# A minibinder on the loops of a GFA family protein

The binder covers a surface made largely of loops, where prolines, aromatic rings and exposed backbone lie among several arginines. The target is a GFA family protein from Pseudomonadota, possibly one domain of it, and the binder has 63 residues and three helices. Nothing here was tested at the bench: structures and effects on binding are all computed.

Target sequence: MLEGGCLCGAVRYAAAAAPRHECFCHCESCRRASGAPFVAWFCVPRAALRFVRGAPARFRSSERAERGFCAACGTTLTFEEDGSQWIDLTAASLDQPALAPPRAHLFVRSRLPWVVPGDGLPEFATWPPRQERIRKARGTLQWAGDLESMRRDR

Starting binder: GRDRQAQAQLAYQADWYDLDGEEVVENLRVLAADGDEDAERMYEVILRNFPDVDELQRFLESQ

Backbone model:
């Protein structure tokens, strides 16, 4: 059970799932939304997440996504893409942040020049590279999706 | 070293998208053909370090 919340205690959450996709994101949207040089994220299935006190205020940060934050204290809490079964949470908002250690740096093309991580983690210019969807057919891989979407900010 | 970092990239990417070894190879081959520099680098690491897809699969399963 992962538990966390905002600085002031007005928003609290609980997630009944293991964290996935643990990373540091350096994209400009994450930096501006949080006021931090990068943000540590993890995701869980939306169905596994409950807000046990309050709820985040929501800001539509792009055509495809909303960001959640505490309206009382400003803590950055969530990122949600439209139609996704996943919701992202800030690792630093966990009561025990050590449960979701970042495993990679994403969007290093936007990393601030005075940020010099010494952690040895793998780096990606944007997202991990991927076709939108890969399906196997008997003896042949089949492609579906749009490669351009892999280069957009969180 | 450098290959160790790229192997960590392979493992992270495969885990992120729930890819098996065949899917990793084909995903990176297509993206490298499109000019993605990370994919080109990662694809070269596969060719250099894994004699076949079965060895890549075993590596991914060990991570």
């Amino acid at each position: 059970m992962l538990e966390g919340g905002c600085l002031c205690g007005a928003v609290r959450y609980a997630a009944a799932a293991a964290p996935r996709h643990e990373c540091f994101c350096h994209c400009e949207s994450c930096r501006r939304a949080s006021g931090a040089p990068f943000v540590a994220w993890f995701c869980v299935p939306r169905a596994a997440l409950r807000f046990v006190r309050g709820a985040p205020a929501r800001f539509r940060s792009s055509e495809r996504a909303e960001r959640g934050f505490c309206a009382a204290c400003g803590t950055t809490l969530t990122f949600e893409e439209d139609g996704s079964q996943w919701i992202d949470l800030t690792a630093a908002s966990l009561d025990q942040p050590a449960l979701a250690p970042p495993r990679a740096h994403l969007f290093v093309r936007s990393r601030l020049p005075w940020v010099v991580p010494g952690d040895g983690l793998p780096e990606f210019a944007t997202w991990p590279p991927r076709q939108e969807r890969i399906r196997k057919a008997r003896g042949t891989l089949q492609w579906a999706g749009d490669l351009e979407s892999m280069r957009r900010d969180r | 070293g450098r290959d160790r970092q790229a192997q960590a990239q392979l493992a992270y990417q495969a885990d992120w998208y729930d890819l098996d070894g065949e899917e990793v190879v084909e995903n990176l081959r297509v993206l490298a053909a499109d000019g993605d520099e990370d994919a080109e680098r990662m694809y070269e690491v596969i060719l250099r370090n894994f004699p076949d897809v079965d060895e890549l699969q075993r590596f991914l399963e060990s991570q």

Each variant is compared with the parent sequence, the best design so far. Changed residues always belong to the binder, and the partners they touch belong to the target.

## Helix 1 and the contacts of helix 2

The first variant is Asp15→Asn + Glu22→Gln. Asp15, in helix 1, forms a salt bridge with target Arg103 and a backbone hydrogen bond to Arg20; binder Glu22 has no steady partner. Predicted binding is essentially unchanged. Asn15 keeps the backbone bond but loses the salt bridge, which therefore seems dispensable.

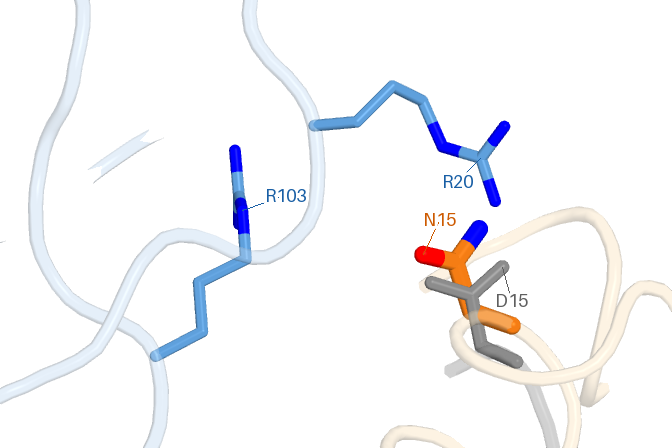
Asp15→Asn beside target Arg20 and Arg103, with the old side chain gray, the new one orange and target residues blue. The close-ups each come from a single predicted structure, whose polar contacts are dashed; only those that persist from model to model count as bonds in the text.

Tyr12→Arg + Glu26→Arg changes two helices. Tyr12, in helix 1, lies against target Arg103, Ala104, Phe124 and Pro128 and hydrogen-bonds to the Glu22 backbone; Glu26, in helix 2, touches Leu141. The modelled interface deteriorates sharply. No reliable pose emerges, so new contacts cannot be read, but added positive charge plausibly suits this arginine-rich surface poorly.

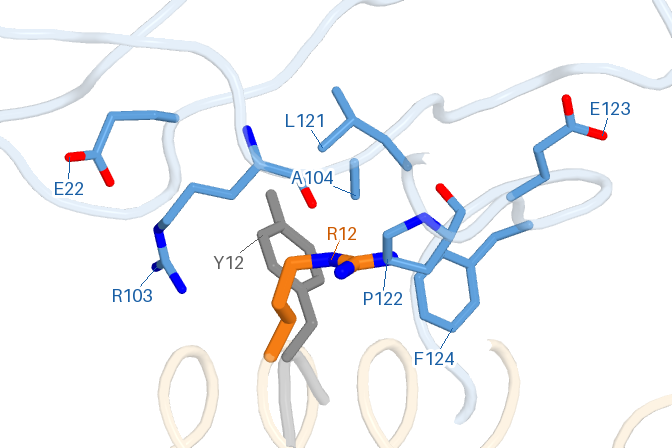
Tyr12→Arg overlaid on the parent's pose, near target Arg103, Ala104 and Phe124.

Asp15→Glu + Glu23→Leu lengthens the acid paired with Arg103 and replaces a helix 2 residue resting on target Ile134 and Lys136. The pair is computed to be unfavorable. Its placement is uncertain; leucine may be a poor neighbor for the lysine, though either change could be responsible.

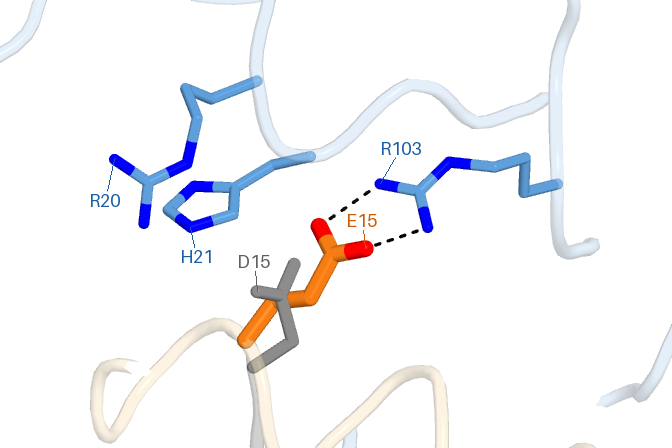
Asp15→Glu near target Arg20, His21 and Arg103.

Glu23→Leu + Leu28→Glu alters that same contact with Ile134 and Lys136, along with a helix 2 leucine touching target Pro129. This variant is predicted to bind much more weakly. It has no dependable pose, and a charge pressed against proline may add to any cost of Leu23.

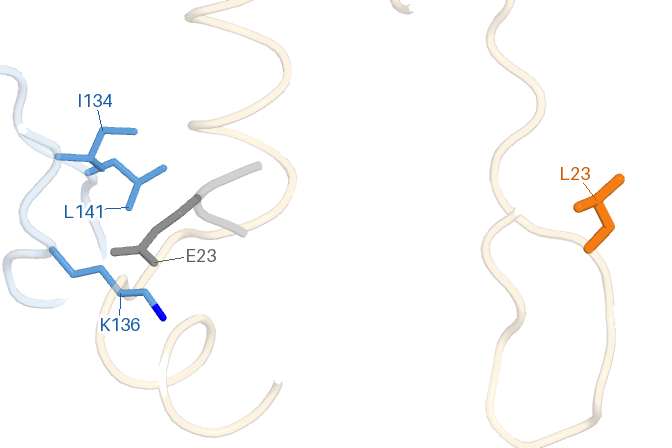
Glu23→Leu overlaid on the parent's pose, near target Ile134, Lys136 and Leu141.

Asp15→Arg + Asn27→Thr reverses the charge facing Arg103 and changes the helix 2 asparagine that hydrogen-bonds to the backbones of target Pro129 and Gln131, while touching Arg130 and Ile134. The changes are predicted to destabilize the complex greatly. The pose is unresolved, but Arg15 could repel nearby arginines, and threonine may be too short for those bonds.

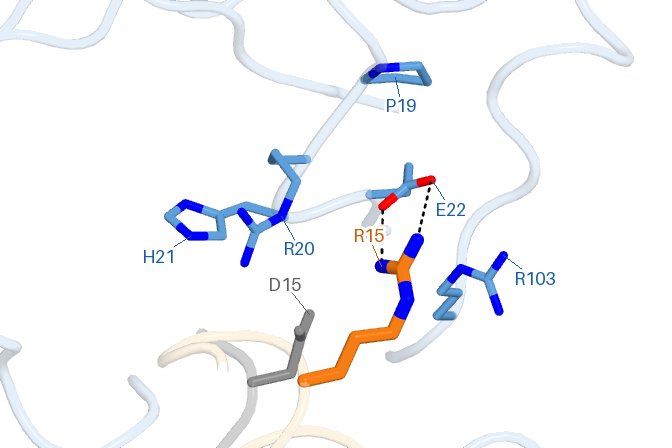
Asp15→Arg near target Arg20, Glu22 and Arg103.

Tyr12→Gln + Tyr17→Met replaces two helix 1 rings that meet target Pro128. Tyr17 also bonds to its backbone and touches Arg130. The computed effect is strongly unfavorable. No position is settled, and flexible chains probably cover proline less well than flat rings do.

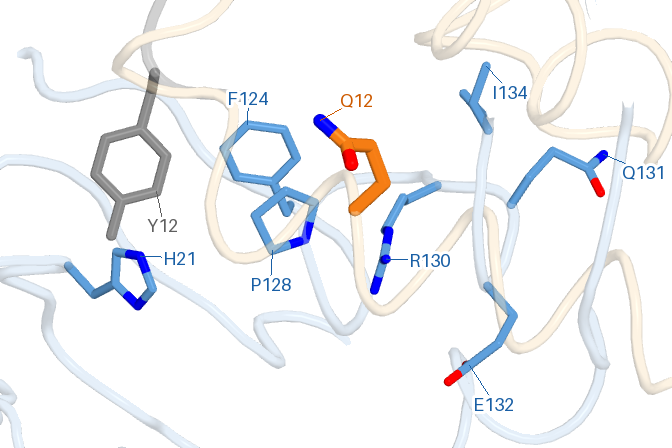
Tyr12→Gln overlaid on the parent's pose, near target His21, Phe124 and Pro128.

In Asp20→Ile + Asn27→Thr, a loop residue salt-bridged to target Lys136 changes together with the backbone-binding asparagine. Binding is predicted to weaken severely. With the pose in doubt, the simplest inference is that two polar attachments are lost.

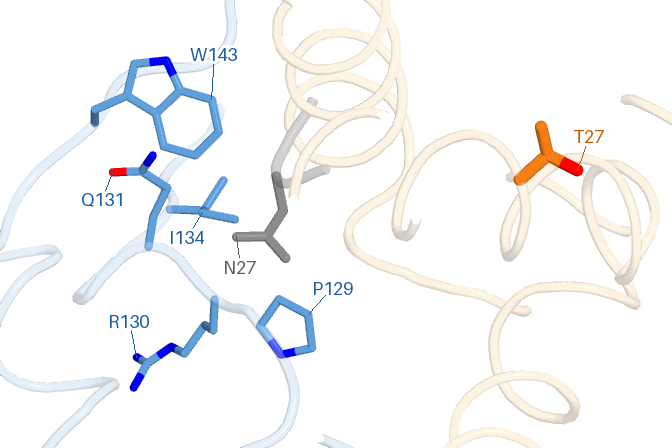
Asn27→Thr overlaid on the parent's pose, near target Pro129, Arg130 and Gln131.

Tyr12→Trp + Asn27→Gln enlarges both the ring beside target Phe124 and the amide bonded to Pro129 and Gln131. The modelled interface deteriorates markedly. The binder is not reliably placed, hinting that similar chemistry cannot make up for different geometry.

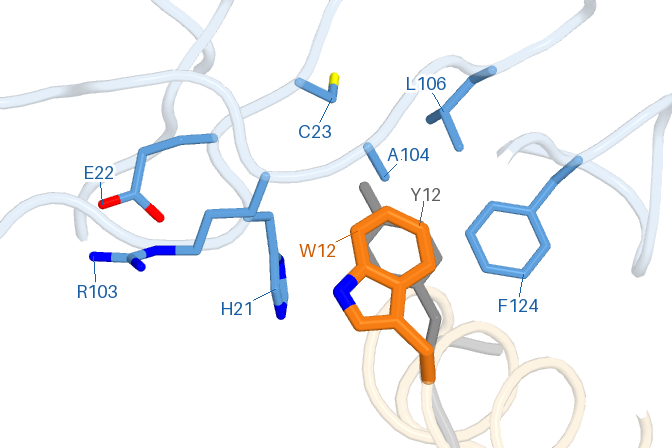
Tyr12→Trp among target Glu22, Arg103, Ala104 and Phe124.

Tyr12→Glu + Glu26→Asn puts an acid at the tyrosine's site beside Arg103 and shortens the side chain touching Leu141. Far weaker binding is predicted. The pose is again uncertain; any attraction to arginine probably cannot replace the ring's packing.

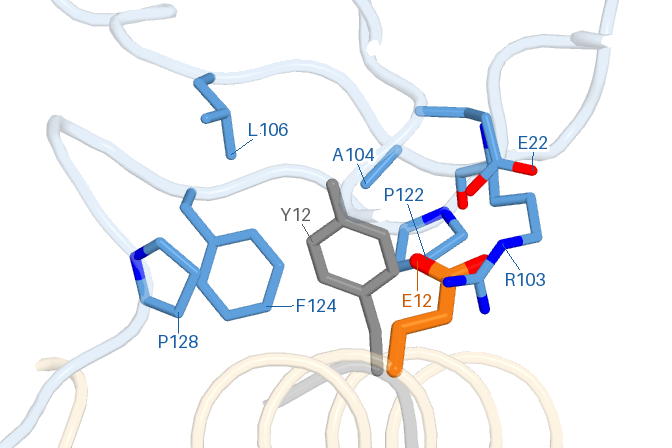
Tyr12→Glu overlaid on the parent's pose, near target Arg103, Phe124 and Pro128.

## The aromatic end of helix 1 and its neighbors

Gln5→Phe + Tyr17→Gly changes a residue that only grazes target Leu121 and Pro122, and removes the ring on Pro128 and Arg130. This is computed to be highly unfavorable. No trustworthy pose results, perhaps because glycine offers no packing and tends to loosen helices.

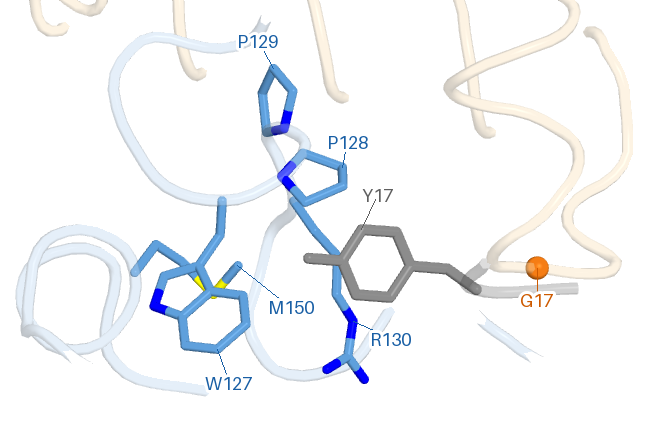
Tyr17→Gly overlaid on the parent's pose, near target Pro128, Pro129 and Arg130.

Next is Trp16→Met + Val30→Met. Trp16, in helix 1, spans target His21, Cys23, Leu106, Trp127 and Pro128 and makes a backbone hydrogen bond to His21; Val30, in helix 2, touches Gln131 and Trp143. The pair is predicted to destabilize the complex substantially. Placement is unreliable, but methionine is unlikely to fill the space of the broad indole.

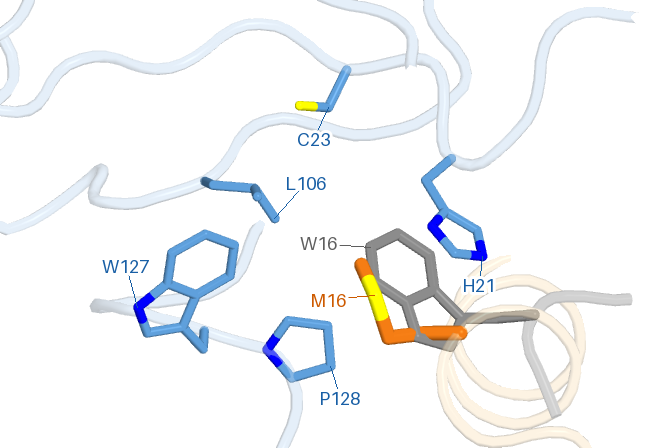
Trp16→Met among target His21, Cys23, Leu106, Trp127 and Pro128.

Tyr12→Trp + Trp16→Tyr swaps the rings facing target Phe124 and His21. The variant is predicted to bind far more weakly. Its pose is unresolved, and each site may need its own ring shape.

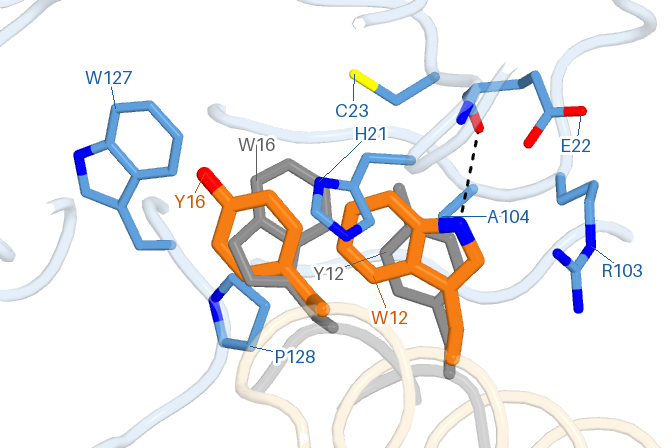
Tyr12→Trp + Trp16→Tyr near target His21, Arg103, Trp127 and Pro128.

## Helix 2 and the target stretch from Trp127 to Arg138

Leu28→Glu + Leu31→Phe changes two helix 2 leucines on target Pro129, the latter also touching Arg130. The modelled interface deteriorates greatly. No pose is dependable, though buried charge or extra bulk could be the cause.

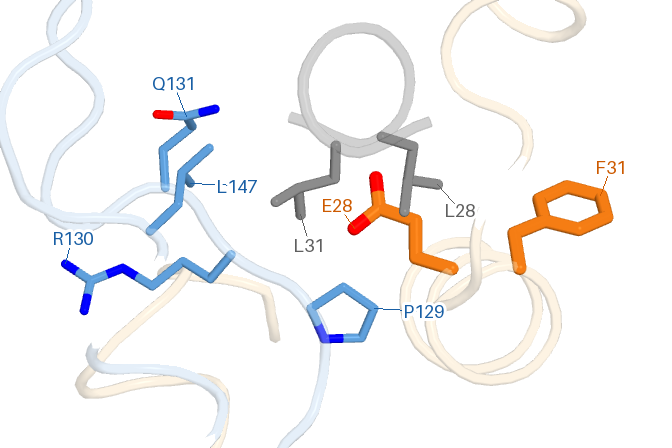
Leu28→Glu + Leu31→Phe overlaid on the parent's pose, near target Pro129, Arg130 and Gln131.

Gln13→Met + Glu23→Gln replaces a helix 1 residue that touches Pro128 and bonds to the Pro129 backbone, and neutralizes the acid by Ile134 and Lys136. The changes are predicted to strengthen binding, and this becomes the parent sequence. The binder shifts: Met13 meets target Trp127, while Gln23 bonds to the Lys136 backbone and touches Arg138. Tyr17 trades Arg130 for Gln131, Ile134 and a bond to the Pro129 backbone. Nonpolar packing may help, as may an amide that can donate a hydrogen bond, unlike glutamate or leucine.

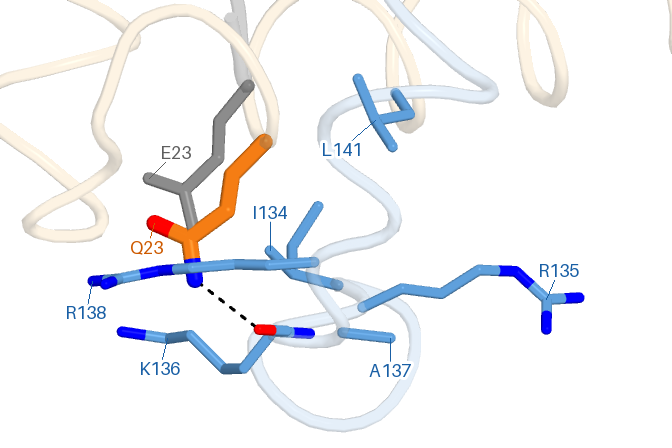
Glu23→Gln near target Ile134, Lys136 and Arg138.

Tyr17→Glu + Asn27→Thr acts on this shifted pose, where Tyr17 covers target Trp127 through Pro129, Gln131 and Ile134, and Asn27 touches Ile134 and bonds to the Arg135 backbone. Weaker binding is predicted. The binder moves again, with Glu17 bonding to Gln131 and touching Ile134, Thr27 making only glancing contact, and binder Asp20 losing a salt bridge to Arg138. Lost ring packing and backbone bonds are likely reasons.

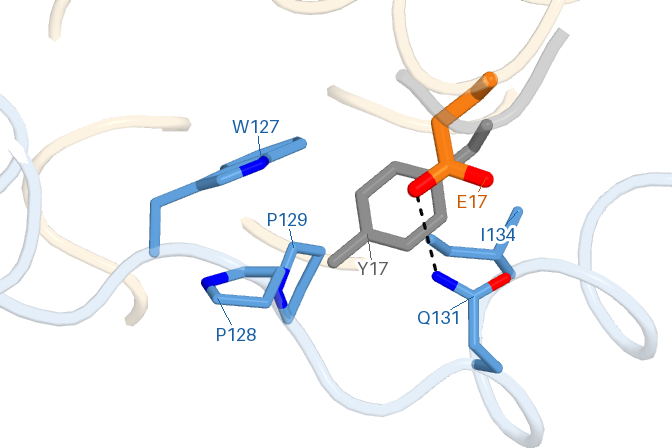
Tyr17→Glu near target Trp127, Pro129, Gln131 and Ile134.

Arg2→Asp + Leu31→Ala changes a helix 1 residue with no steady partner and trims the leucine now lying on target Trp127 and Pro129. The modelled interface improves, and both changes are kept. Ala31 just brushes Pro129, and in another shift Tyr12 regains Pro128, Met13 reaches Pro128 and Pro129, and Tyr17 leaves Gln131 and Ile134. The smaller side chain may let helix 1 settle onto the prolines, though Asp2 could also help through its charge.

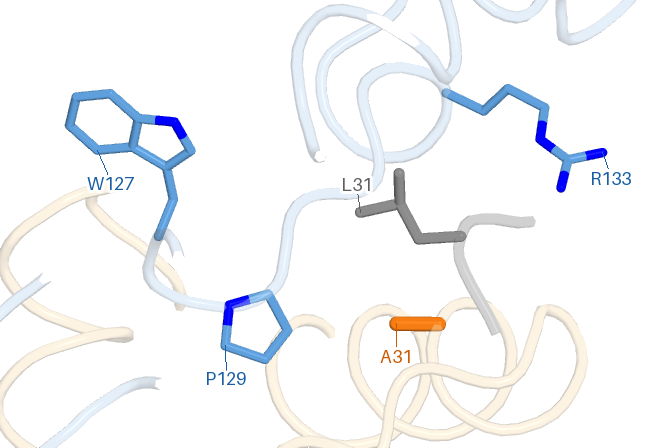
Leu31→Ala near target Trp127, Pro129 and Arg133.

## Helix 3 and the edge of the interface

Ile46→Val + Asn49→Leu changes two helix 3 residues with no steady target contact. The pair is predicted to stabilize the complex and joins the parent sequence. Neither new residue reaches the target, although binder Asp34 gains contact with target Leu147. The contacts do not really explain the result.

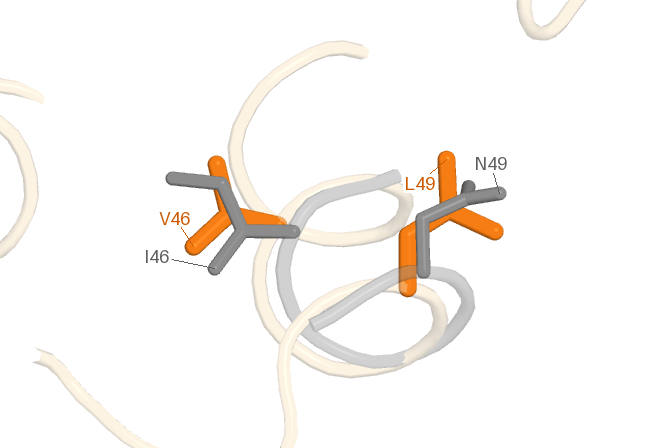
Ile46→Val + Asn49→Leu, with no target residue close enough to draw.

Gln5→Ile + Leu49→Gln replaces a glutamine now bonded to the target Gly120 backbone, plus the noncontacting leucine. Predicted binding stays about level, so the parent sequence remains. Ile5 rests on Pro122, and binder Tyr12, Asp15 and Trp16 gain contacts with His21, Arg20 and Trp127, respectively. These gains may merely offset the lost bond.

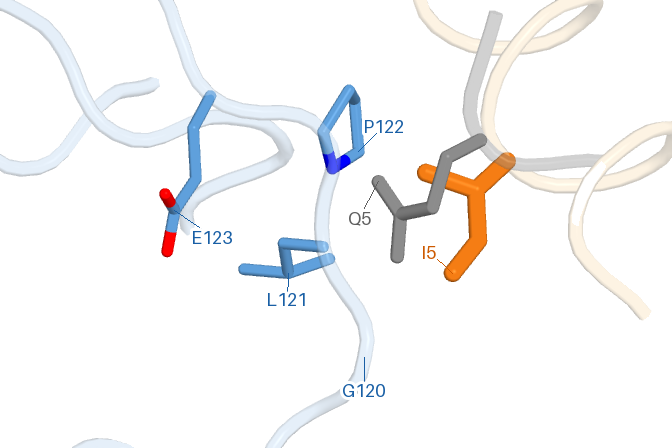
Gln5→Ile near target Gly120, Leu121 and Pro122.

## The whole interface

The best design carries Arg2→Asp + Gln13→Met + Glu23→Gln + Leu31→Ala + Ile46→Val + Asn49→Leu. It has a confidently modelled interface and is predicted to bind much more tightly than the starting binder.

Final binder: GDDRQAQAQLAYMADWYDLDGEQVVENLRVAAADGDEDAERMYEVVLRLFPDVDELQRFLESQ

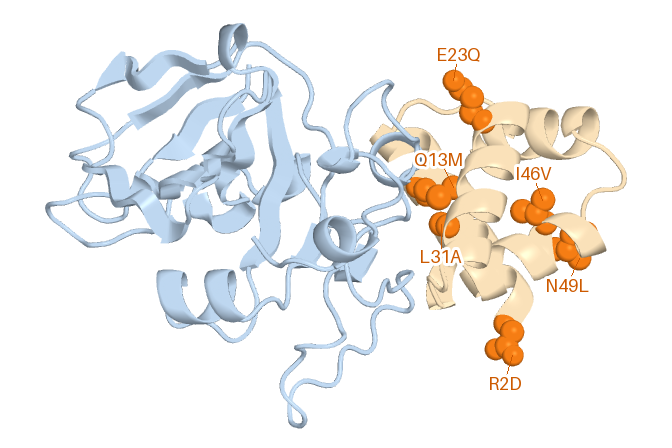
The final complex, with the target pale blue, the binder pale orange and side chains that differ from the start as orange spheres.

Because changes came in pairs, lessons about single positions are inferences. The predictions favor an aromatic core on helix 1: Tyr12 against target Arg103, Ala104 and Phe124, Trp16 against His21 and Leu106, and Tyr17 along Pro128 to Arg130. They also favor Asn27, whose short amide bonds to the target backbone at Pro129 and Gln131. Every variant replacing one of these residues is computed to be unfavorable, even with a similar side chain.

Around that core, the models prefer nonpolar Met13 on the target's prolines, a small residue at binder position 31 and a polar one at 23, although Gln23 has no steady contact in the final pose. Binder Met42 covers target Phe124 and Pro129, and Asp18 pairs with Arg20, but neither was varied. Position 15 appears to accept aspartate or asparagine. The predictions argue against adding arginines at the interface, placing charge or bulk against target Pro129, and giving up the rings or the backbone hydrogen bonds of Asn27.